User: One glutamate stands out on this target, an acidic side chain on a helix face lined with isoleucine and leucine. The target is a two-component system response regulator from Desulfovibrio, possibly one domain of it, and the binder is a nanobody.
Target sequence: MNHVASILLVEDERIIALEMKLHLQRLGYRVAASLSAGEQVLEQAAVLCPDLVLMDIMLAGSLDGIETVRRLRPACTAPVIFCTAYTDSETMLRARDVLPVAILTKPVDMEALRRAIREGLDPGAARP
Starting nanobody sequence: QVQLVESGGGLVQAGGSLRLSCAASGYTGGIDLWGWFRQAPGKEREGVAAMEERSGTPLYADSVKGRFTISRDKGKNTVYLQMDSLKPEDTATYYCAAIIFPGGRYFTTQWGQGTQVTVSS

Predicted complex (target, then binder):
């Protein structure tokens, strides 16, 4: 089976999206799309459910990343990793409620990102 | 505020080389990430290279890997793009960009005005 894991990247800042995309490709993943708004995610995921979603909490448009994941779930159950500049307790509680694999703080530590993606793509999940 | 100015573009034959520079001026503390983008006529602007300021780690799009090298002069707030083995499909306006994290929860993005690279066959 020659499957290269596909990642949907959702980030509205173009240079940060470039950094993330290039790092993911260096790690051997395919970036299925690079989107900037939650509305785009919902339209795209109805057609193409990736192996993993890398999601900024603050996005362009009317939906934040947390609400986007909540609405995505009926159509696509791909694991989600959040990346965020926001660490306030209310946002973190909202983010945890949608059961992401991880929540990473910007600027993103690329080793932490690598580990989170490996965990999200592991069908058995991380266990001691 | 930060300003970015690109230079070094021009006309070159296929197989040739050019070196682009991007000089940052103003309050340049907090630059965290550099990027080079390009836009060919009728196409979307695409990223070609990035550099993380903290680590110096270079990142490249597959289309330019092995031919382009991003580097920086830490003391001069300048990033470079060495472009070797140029192909006609590399013809584009090249833009420098930077992310500035001054601290806390916000950042700003700056773009240069672009420099033209034309590769003739």
Where does that glutamate sit relative to the binder?

Reply: It is the target's Glu19, with Ile15, Leu18 and Leu22 nearby on the target. The binder's CDR2 lies over it: Glu52 and Leu59 both touch it, as does Leu33 from CDR1. CDR3 covers the target's Glu13, Ile15 and Ile16. All of these structures are computed, not measured, and each change in binding reflects how a structure prediction model rates that variant's interface.

User: Take alanine in place of Trp34 in CDR1 and arginine in place of Phe101 in CDR3. What happens?

Reply: Predicted binding is essentially unchanged, so the start remains the current lead. Ala34 grazes the target's Ile15 just as Trp34 did. Phe101 rests on the target's Pro107, whereas Arg101 finds no steady partner. The contacts don't show what offsets that loss.

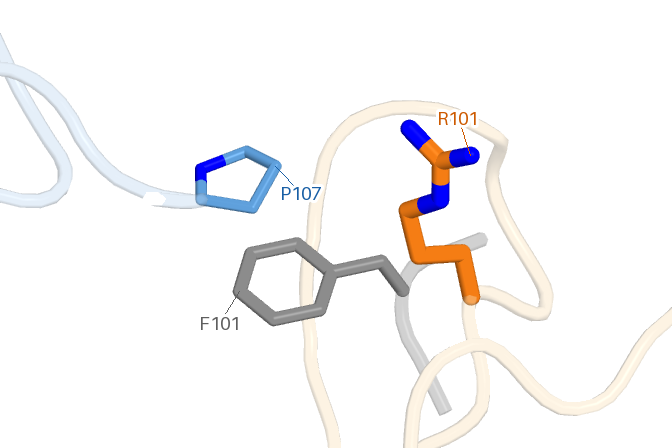
Phe101 (gray) and its arginine replacement (orange) near the target's Pro107 (blue). Only one of the repeated predictions is pictured each time, with dashes for its possible hydrogen bonds; the text follows the consensus of the predictions, so the two can differ.

User: Now pair alanine in place of Trp34 with alanine in place of Pro58, in CDR2.

Reply: This variant is expected to enhance affinity, and it becomes the current lead with both mutations. The contacts don't explain why: Ala34 still only grazes the target's Ile15, Ala58 touches its Arg26 as lightly as Pro58 did, and two CDR3 contacts with Glu13 disappear.

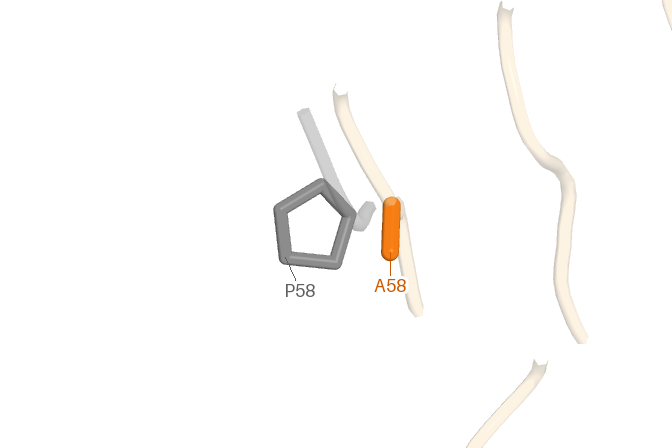
Alanine in place of Pro58, with no target residue close enough to be drawn.

User: From there, try isoleucine in place of Leu33 in CDR1, arginine in place of Glu52 in CDR2 and proline in place of Gly103 in CDR3.

Reply: The predicted effect is positive, and all three mutations are carried forward. Glu52 sits against the target's Glu19, acid facing acid; Arg52 forms a salt bridge with it instead. That switch from repulsion to attraction probably helps, though the three mutations aren't separated. Ile33 keeps Leu33's contacts with the target's Ile15, Ile16 and Glu19, and residue 103 touches nothing steadily either way.

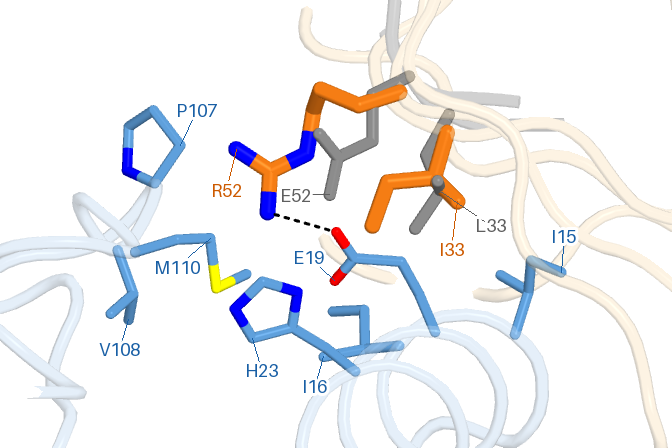
Arginine in place of Glu52 and isoleucine in place of Leu33, with the target's Ile15, Ile16, Glu19, His23, Pro107, Val108 and Met110.

User: What about threonine in place of Leu59 in CDR2, with serine in place of Thr108 and isoleucine in place of Thr109 in CDR3?

Reply: Predicted binding is strongly reduced, and the current lead stands. In the lead, Leu59 lies against the target's Leu22, His23 and Arg26. Thr109 hydrogen-bonds Glu13 through both backbone and side chain, and its side chain also bonds the backbone of Arg14. The variant has no reliable modelled placement. One likely factor is that isoleucine's side chain cannot hydrogen-bond.

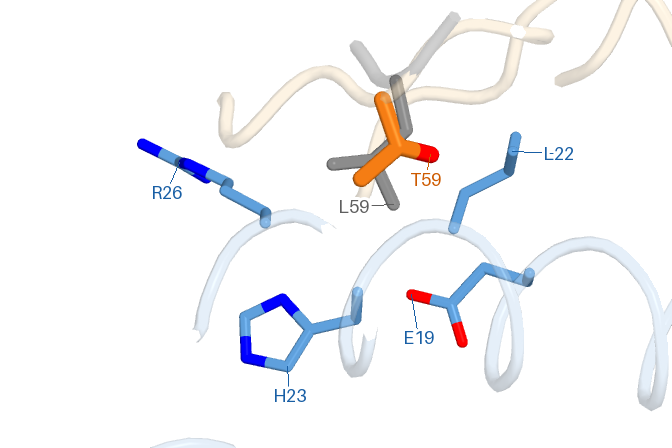
Threonine in place of Leu59, beside the target's Glu19, Leu22, His23 and Arg26.

User: Consider phenylalanine in place of Asp32 and proline in place of Gly35, both in CDR1, plus tryptophan in place of Phe107 in CDR3.

Reply: A large loss of affinity is expected, so nothing is kept. In the lead, Asp32 grazes the target's Pro107, Gly35 grazes Ile15 and Phe107 rests on Ala85. None of these contacts can be traced in the variant, whose pose is uncertain. Added bulk at Gly35 may be part of the problem, but the mutations aren't isolated.

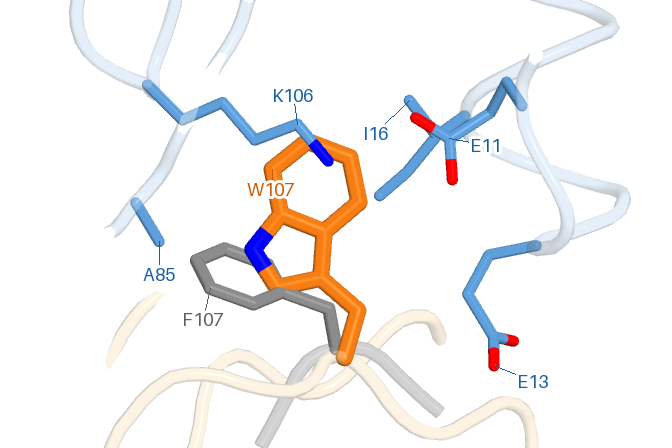
Tryptophan in place of Phe107, laid onto the earlier pose, with the target's Glu11, Glu13, Ile16, Ala85 and Lys106.

User: Next, leucine in place of Ala58 and phenylalanine in place of Leu59, both in CDR2, with leucine in place of Phe107 in CDR3.

Reply: The predicted effect is strongly negative, and the lead is unchanged. Ala58 has only a light touch on the target's Arg26, while Leu59 and Phe107 make fuller contacts, with Leu22, His23 and Arg26 and with Ala85. The model gives no dependable position for the replacements. Phenylalanine's larger, flat ring may fit poorly where leucine sits.

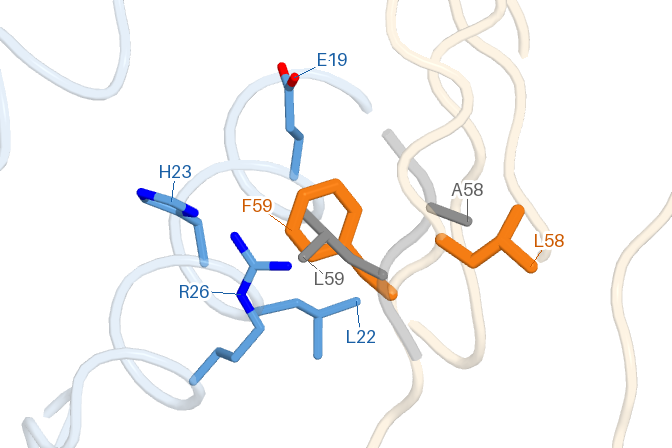
Phenylalanine in place of Leu59 and leucine in place of Ala58, near the target's Glu19, Leu22, His23 and Arg26.

User: Within CDR2 alone, how about leucine in place of Arg52 and methionine in place of Leu59?

Reply: Predicted binding is much reduced, and Arg52 and Leu59 both stay. Leucine has no charge with which to keep Arg52's salt bridge to the target's Glu19, which plausibly contributes. Methionine's share can't be separated, because the variant is not placed with confidence.

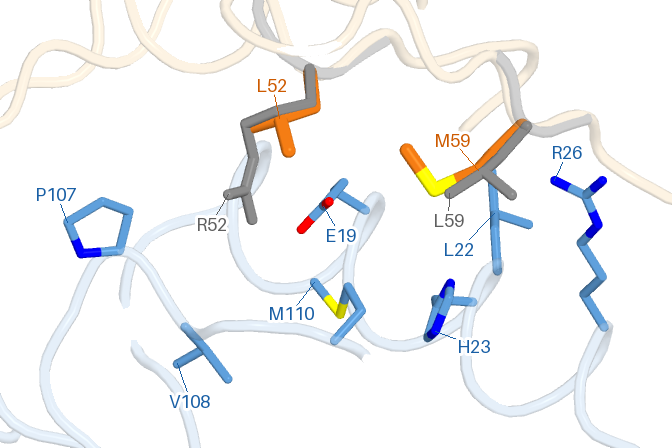
Methionine in place of Leu59 and leucine in place of Arg52, laid onto the earlier pose, with the target's Glu19, Leu22, His23, Arg26, Pro107, Val108 and Met110.

User: Try phenylalanine in place of Gly35, glutamine in place of Leu59 and isoleucine in place of Thr109.

Reply: This variant is expected to reduce affinity sharply, leaving the current lead in place. It disturbs three sites at once: the tight spot by the target's Ile15, the Leu22, His23 and Arg26 patch, and the hydrogen bonds to Glu13 and Arg14. Glutamine is more polar than leucine, which may suit the patch less well, but no trustworthy pose shows which change matters most.

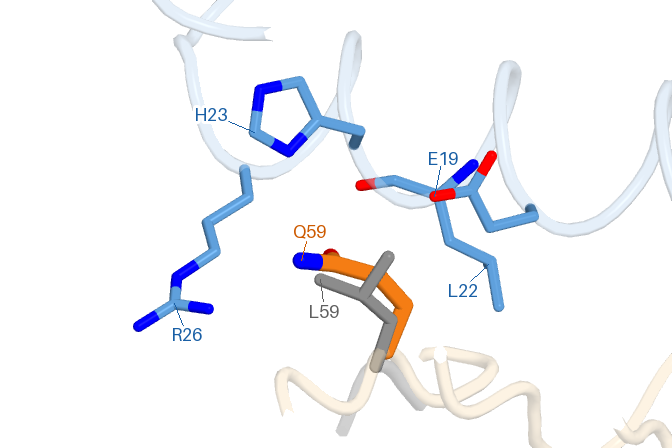
Glutamine in place of Leu59, laid onto the earlier pose, beside the target's Glu19, Leu22, His23 and Arg26.

User: And methionine in place of Leu59, asparagine in place of Ala97 and glutamate in place of Phe101?

Reply: A large drop in affinity is predicted, so the lead holds. Met59 still touches the target's Leu22 and His23 and reaches Glu19, but loses Arg26. Asn97 only skims Ile15, where Ala97 rests more fully, perhaps because a polar group suits that greasy neighbor less. Glu101 has no steady contact. Arg45's backbone hydrogen bond to Arg14 goes too.

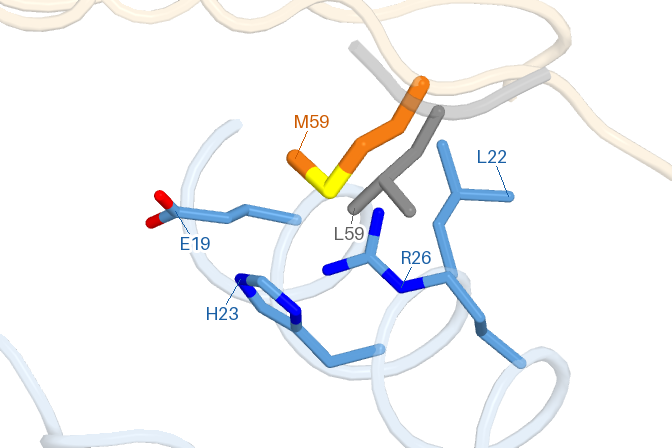
Methionine in place of Leu59, with the target's Glu19, Leu22, His23 and Arg26.

User: What if aspartate goes in place of Gly35 and isoleucine in place of Leu59?

Reply: Predicted binding falls a long way, and neither mutation is carried forward. Isoleucine is as greasy as leucine but branches differently, so shape may matter at 59. Aspartate also puts a charged side chain where glycine has none, near the target's Ile15. With no reliable pose, the two can't be told apart.

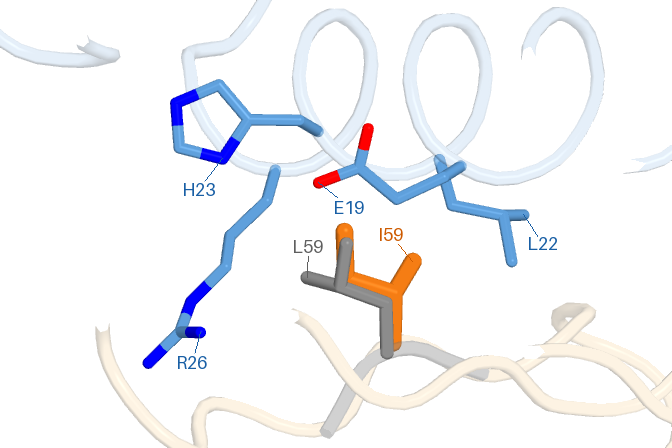
Isoleucine in place of Leu59, laid onto the earlier pose, near the target's Glu19, Leu22, His23 and Arg26.

User: Staying in CDR3, take methionine in place of Phe101, arginine in place of Thr108 and asparagine in place of Thr109.

Reply: Affinity is expected to be reduced, plainly but less severely than in the previous variant. Arg108 gains a salt bridge and a backbone hydrogen bond to the target's Glu13. Asn109, however, keeps none of Thr109's contacts with Glu13, Arg14 and Ile15, and Met101 has no steady contact. The new charge pairing probably doesn't repay those losses. The lead remains.

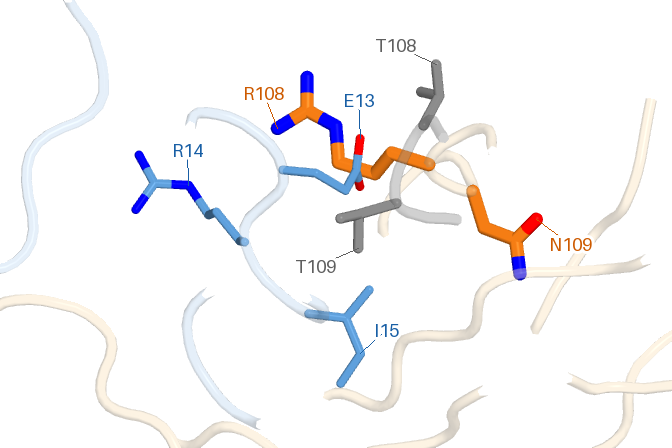
Asparagine in place of Thr109 and arginine in place of Thr108, with the target's Glu13, Arg14 and Ile15.

User: Now methionine in place of Leu59, tyrosine in place of Phe101 and leucine in place of Phe107.

Reply: The predicted effect is strongly negative, and the lead doesn't change. Met59 again touches the target's Leu22 and His23 but not Arg26. Leu107 leaves Ala85 and merely brushes Glu13, possibly because it is smaller than phenylalanine. Tyr101 makes no steady contact.

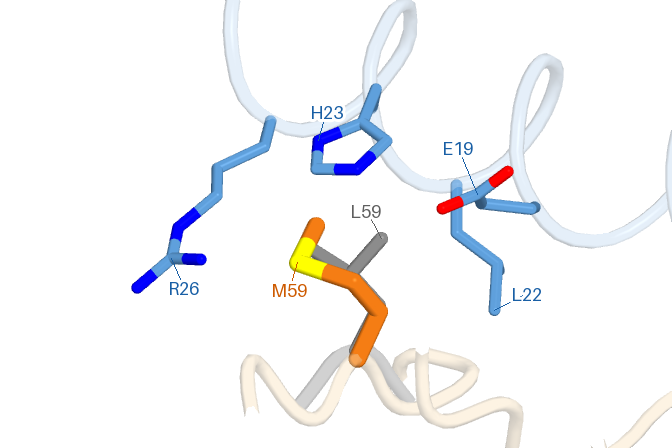
Methionine in place of Leu59, beside the target's Glu19, Leu22, His23 and Arg26.

User: How does lysine in place of Ala50 fare, with phenylalanine in place of Leu59 and leucine in place of Ile99?

Reply: Much weaker binding is predicted, and all three mutations are dropped. Ala50 is a small CDR2 residue against the target's Leu18 and Glu19. Lysine is long and charged, which may sit badly beside Leu18. The variant's pose is too uncertain to confirm that or to judge Leu99.

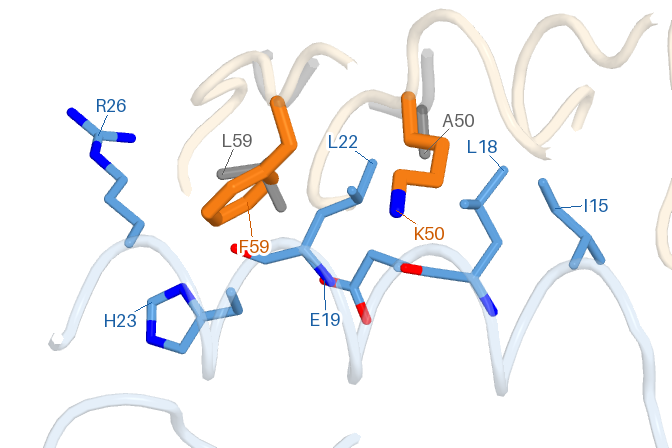
Lysine in place of Ala50 and phenylalanine in place of Leu59, laid onto the earlier pose, with the target's Ile15, Leu18, Glu19, Leu22, His23 and Arg26.

User: Then leucine in place of Ile99 with lysine in place of Thr108, both in CDR3?

Reply: Predicted binding is about the same, so the current lead is kept. Leu99 holds on to the target's Ile15 and Ile16 but lets go of Glu13. Lys108 forms a salt bridge with Glu13, opposite charges pairing as expected. Ala97 loses its contact with Ile15, so gains and losses may roughly cancel.

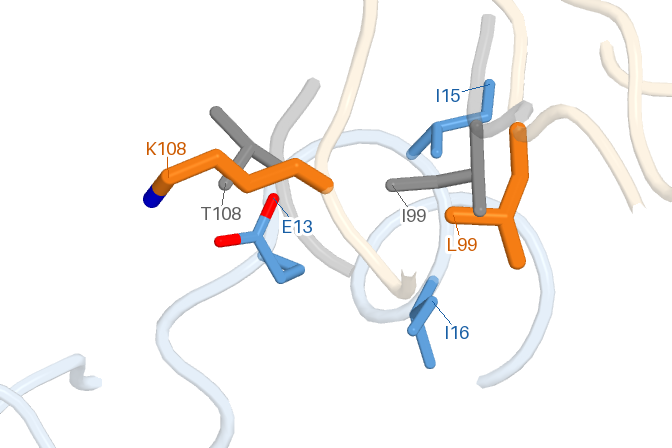
Leucine in place of Ile99 and lysine in place of Thr108, near the target's Glu13, Ile15 and Ile16.

User: Try lysine in place of Gly35, threonine in place of Arg52 and glycine in place of Leu59.

Reply: Affinity is expected to drop heavily, and the lead survives intact. Threonine carries no charge to pair with the target's Glu19, and glycine has no side chain to cover Leu22, His23 and Arg26. Either loss could hurt, as could lysine's bulk at 35; the model settles on no clear pose.

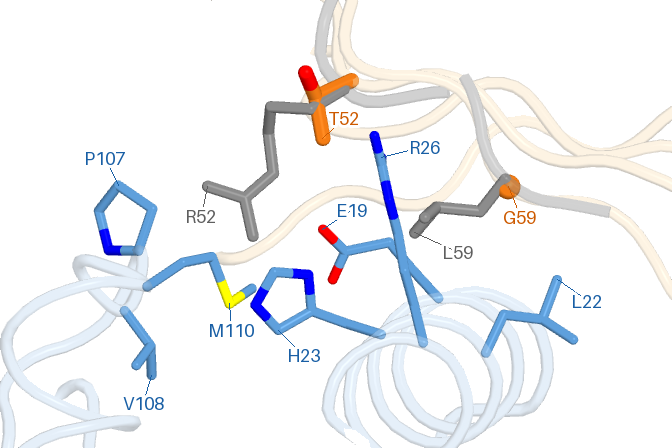
Glycine in place of Leu59 and threonine in place of Arg52, laid onto the earlier pose, with the target's Glu19, Leu22, His23, Arg26, Pro107, Val108 and Met110.

User: What about phenylalanine in place of Arg105 and isoleucine in place of Thr109?

Reply: Predicted binding is greatly reduced, so neither is adopted. This time the contacts can be read: Ile109 only skims the target's Glu13, with every hydrogen bond to Glu13 and Arg14 gone. Phe105 touches Tyr86 more lightly than Arg105 does. Losing threonine's polar group is a likely contributor.

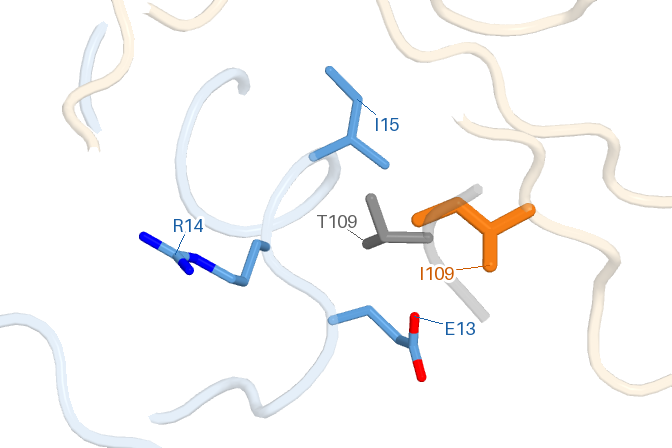
Isoleucine in place of Thr109, with the target's Glu13, Arg14 and Ile15.

User: In CDR1, consider tyrosine in place of Asp32 and tyrosine in place of Gly35.

Reply: The variant is predicted to bind far less well, and the lead stays. Gly35 lies close to the target's Ile15, and a large tyrosine there probably crowds the interface. Tyr32 can't be judged separately, as no confident placement emerges.

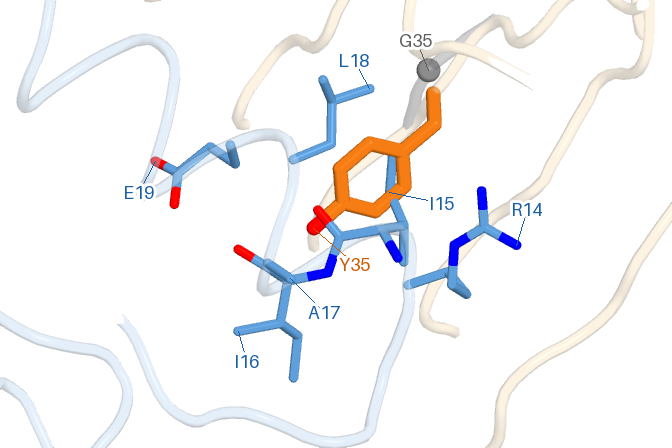
Tyrosine in place of Gly35, laid onto the earlier pose, with the target's Arg14, Ile15, Ile16, Ala17, Leu18 and Glu19.

User: And isoleucine in place of Asp32 with leucine in place of Ile99?

Reply: Predicted binding is improved, and both mutations join the current lead. Asp32 only grazes the target's Pro107, while Ile32 rests firmly on it; a greasy side chain likely suits proline better than a charged one. Leu99 keeps Ile15 and Ile16 but gives up Glu13. The two mutations aren't separated.

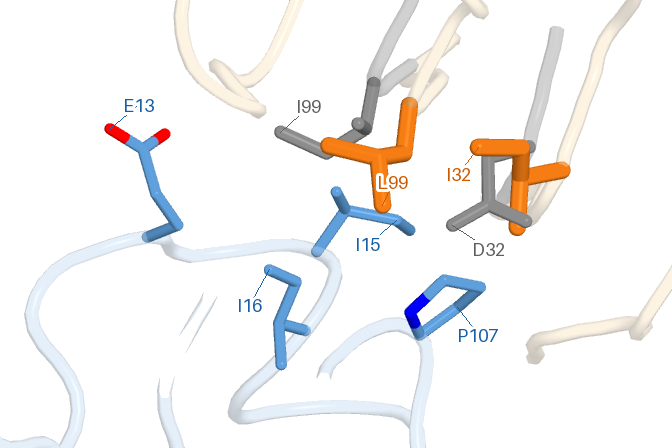
Leucine in place of Ile99 and isoleucine in place of Asp32, near the target's Glu13, Ile15, Ile16 and Pro107.

User: Which design is best overall, and how does it compare with the start?

Reply: That last variant is the best, with a large predicted improvement over the start. It carries Ile32, Ile33, Ala34, Arg52, Ala58, Leu99 and Pro103.
Final nanobody sequence: QVQLVESGGGLVQAGGSLRLSCAASGYTGGIIIAGWFRQAPGKEREGVAAMRERSGTALYADSVKGRFTISRDKGKNTVYLQMDSLKPEDTATYYCAALIFPPGRYFTTQWGQGTQVTVSS
Its modelled interface is confident. Arg52 pairs with the target's Glu19 and also hydrogen-bonds the backbone of Val108.

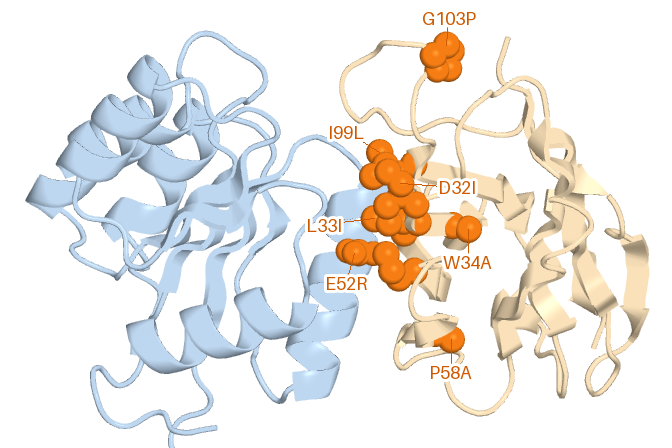
The whole final complex, target pale blue and nanobody pale orange, with the side chains that differ from the start as orange spheres.

User: So what does this target want from a binder?

Reply: The predictions favor a positive charge at binder position 52, facing the target's Glu19; an acid, leucine or threonine there does worse, always alongside other mutations. At 59 they favor leucine against Leu22, His23 and Arg26: every substitute appears in a much weaker variant, though never alone. Threonine at 109 looks valuable for hydrogen bonds to Glu13 and Arg14, and both isoleucine and asparagine lose them where the contacts can be read.

Greasy side chains suit the rest: isoleucine at 33 and leucine or isoleucine at 99 over Ile15 and Ile16, isoleucine at 32 on Pro107, and phenylalanine at 107 near Ala85. Glycine is the safest choice at 35, since all larger residues tried there come with large predicted losses, again in company. A positive charge at 108 can pair with Glu13, but shows no net gain. Position 101 offers little grip, whatever it carries.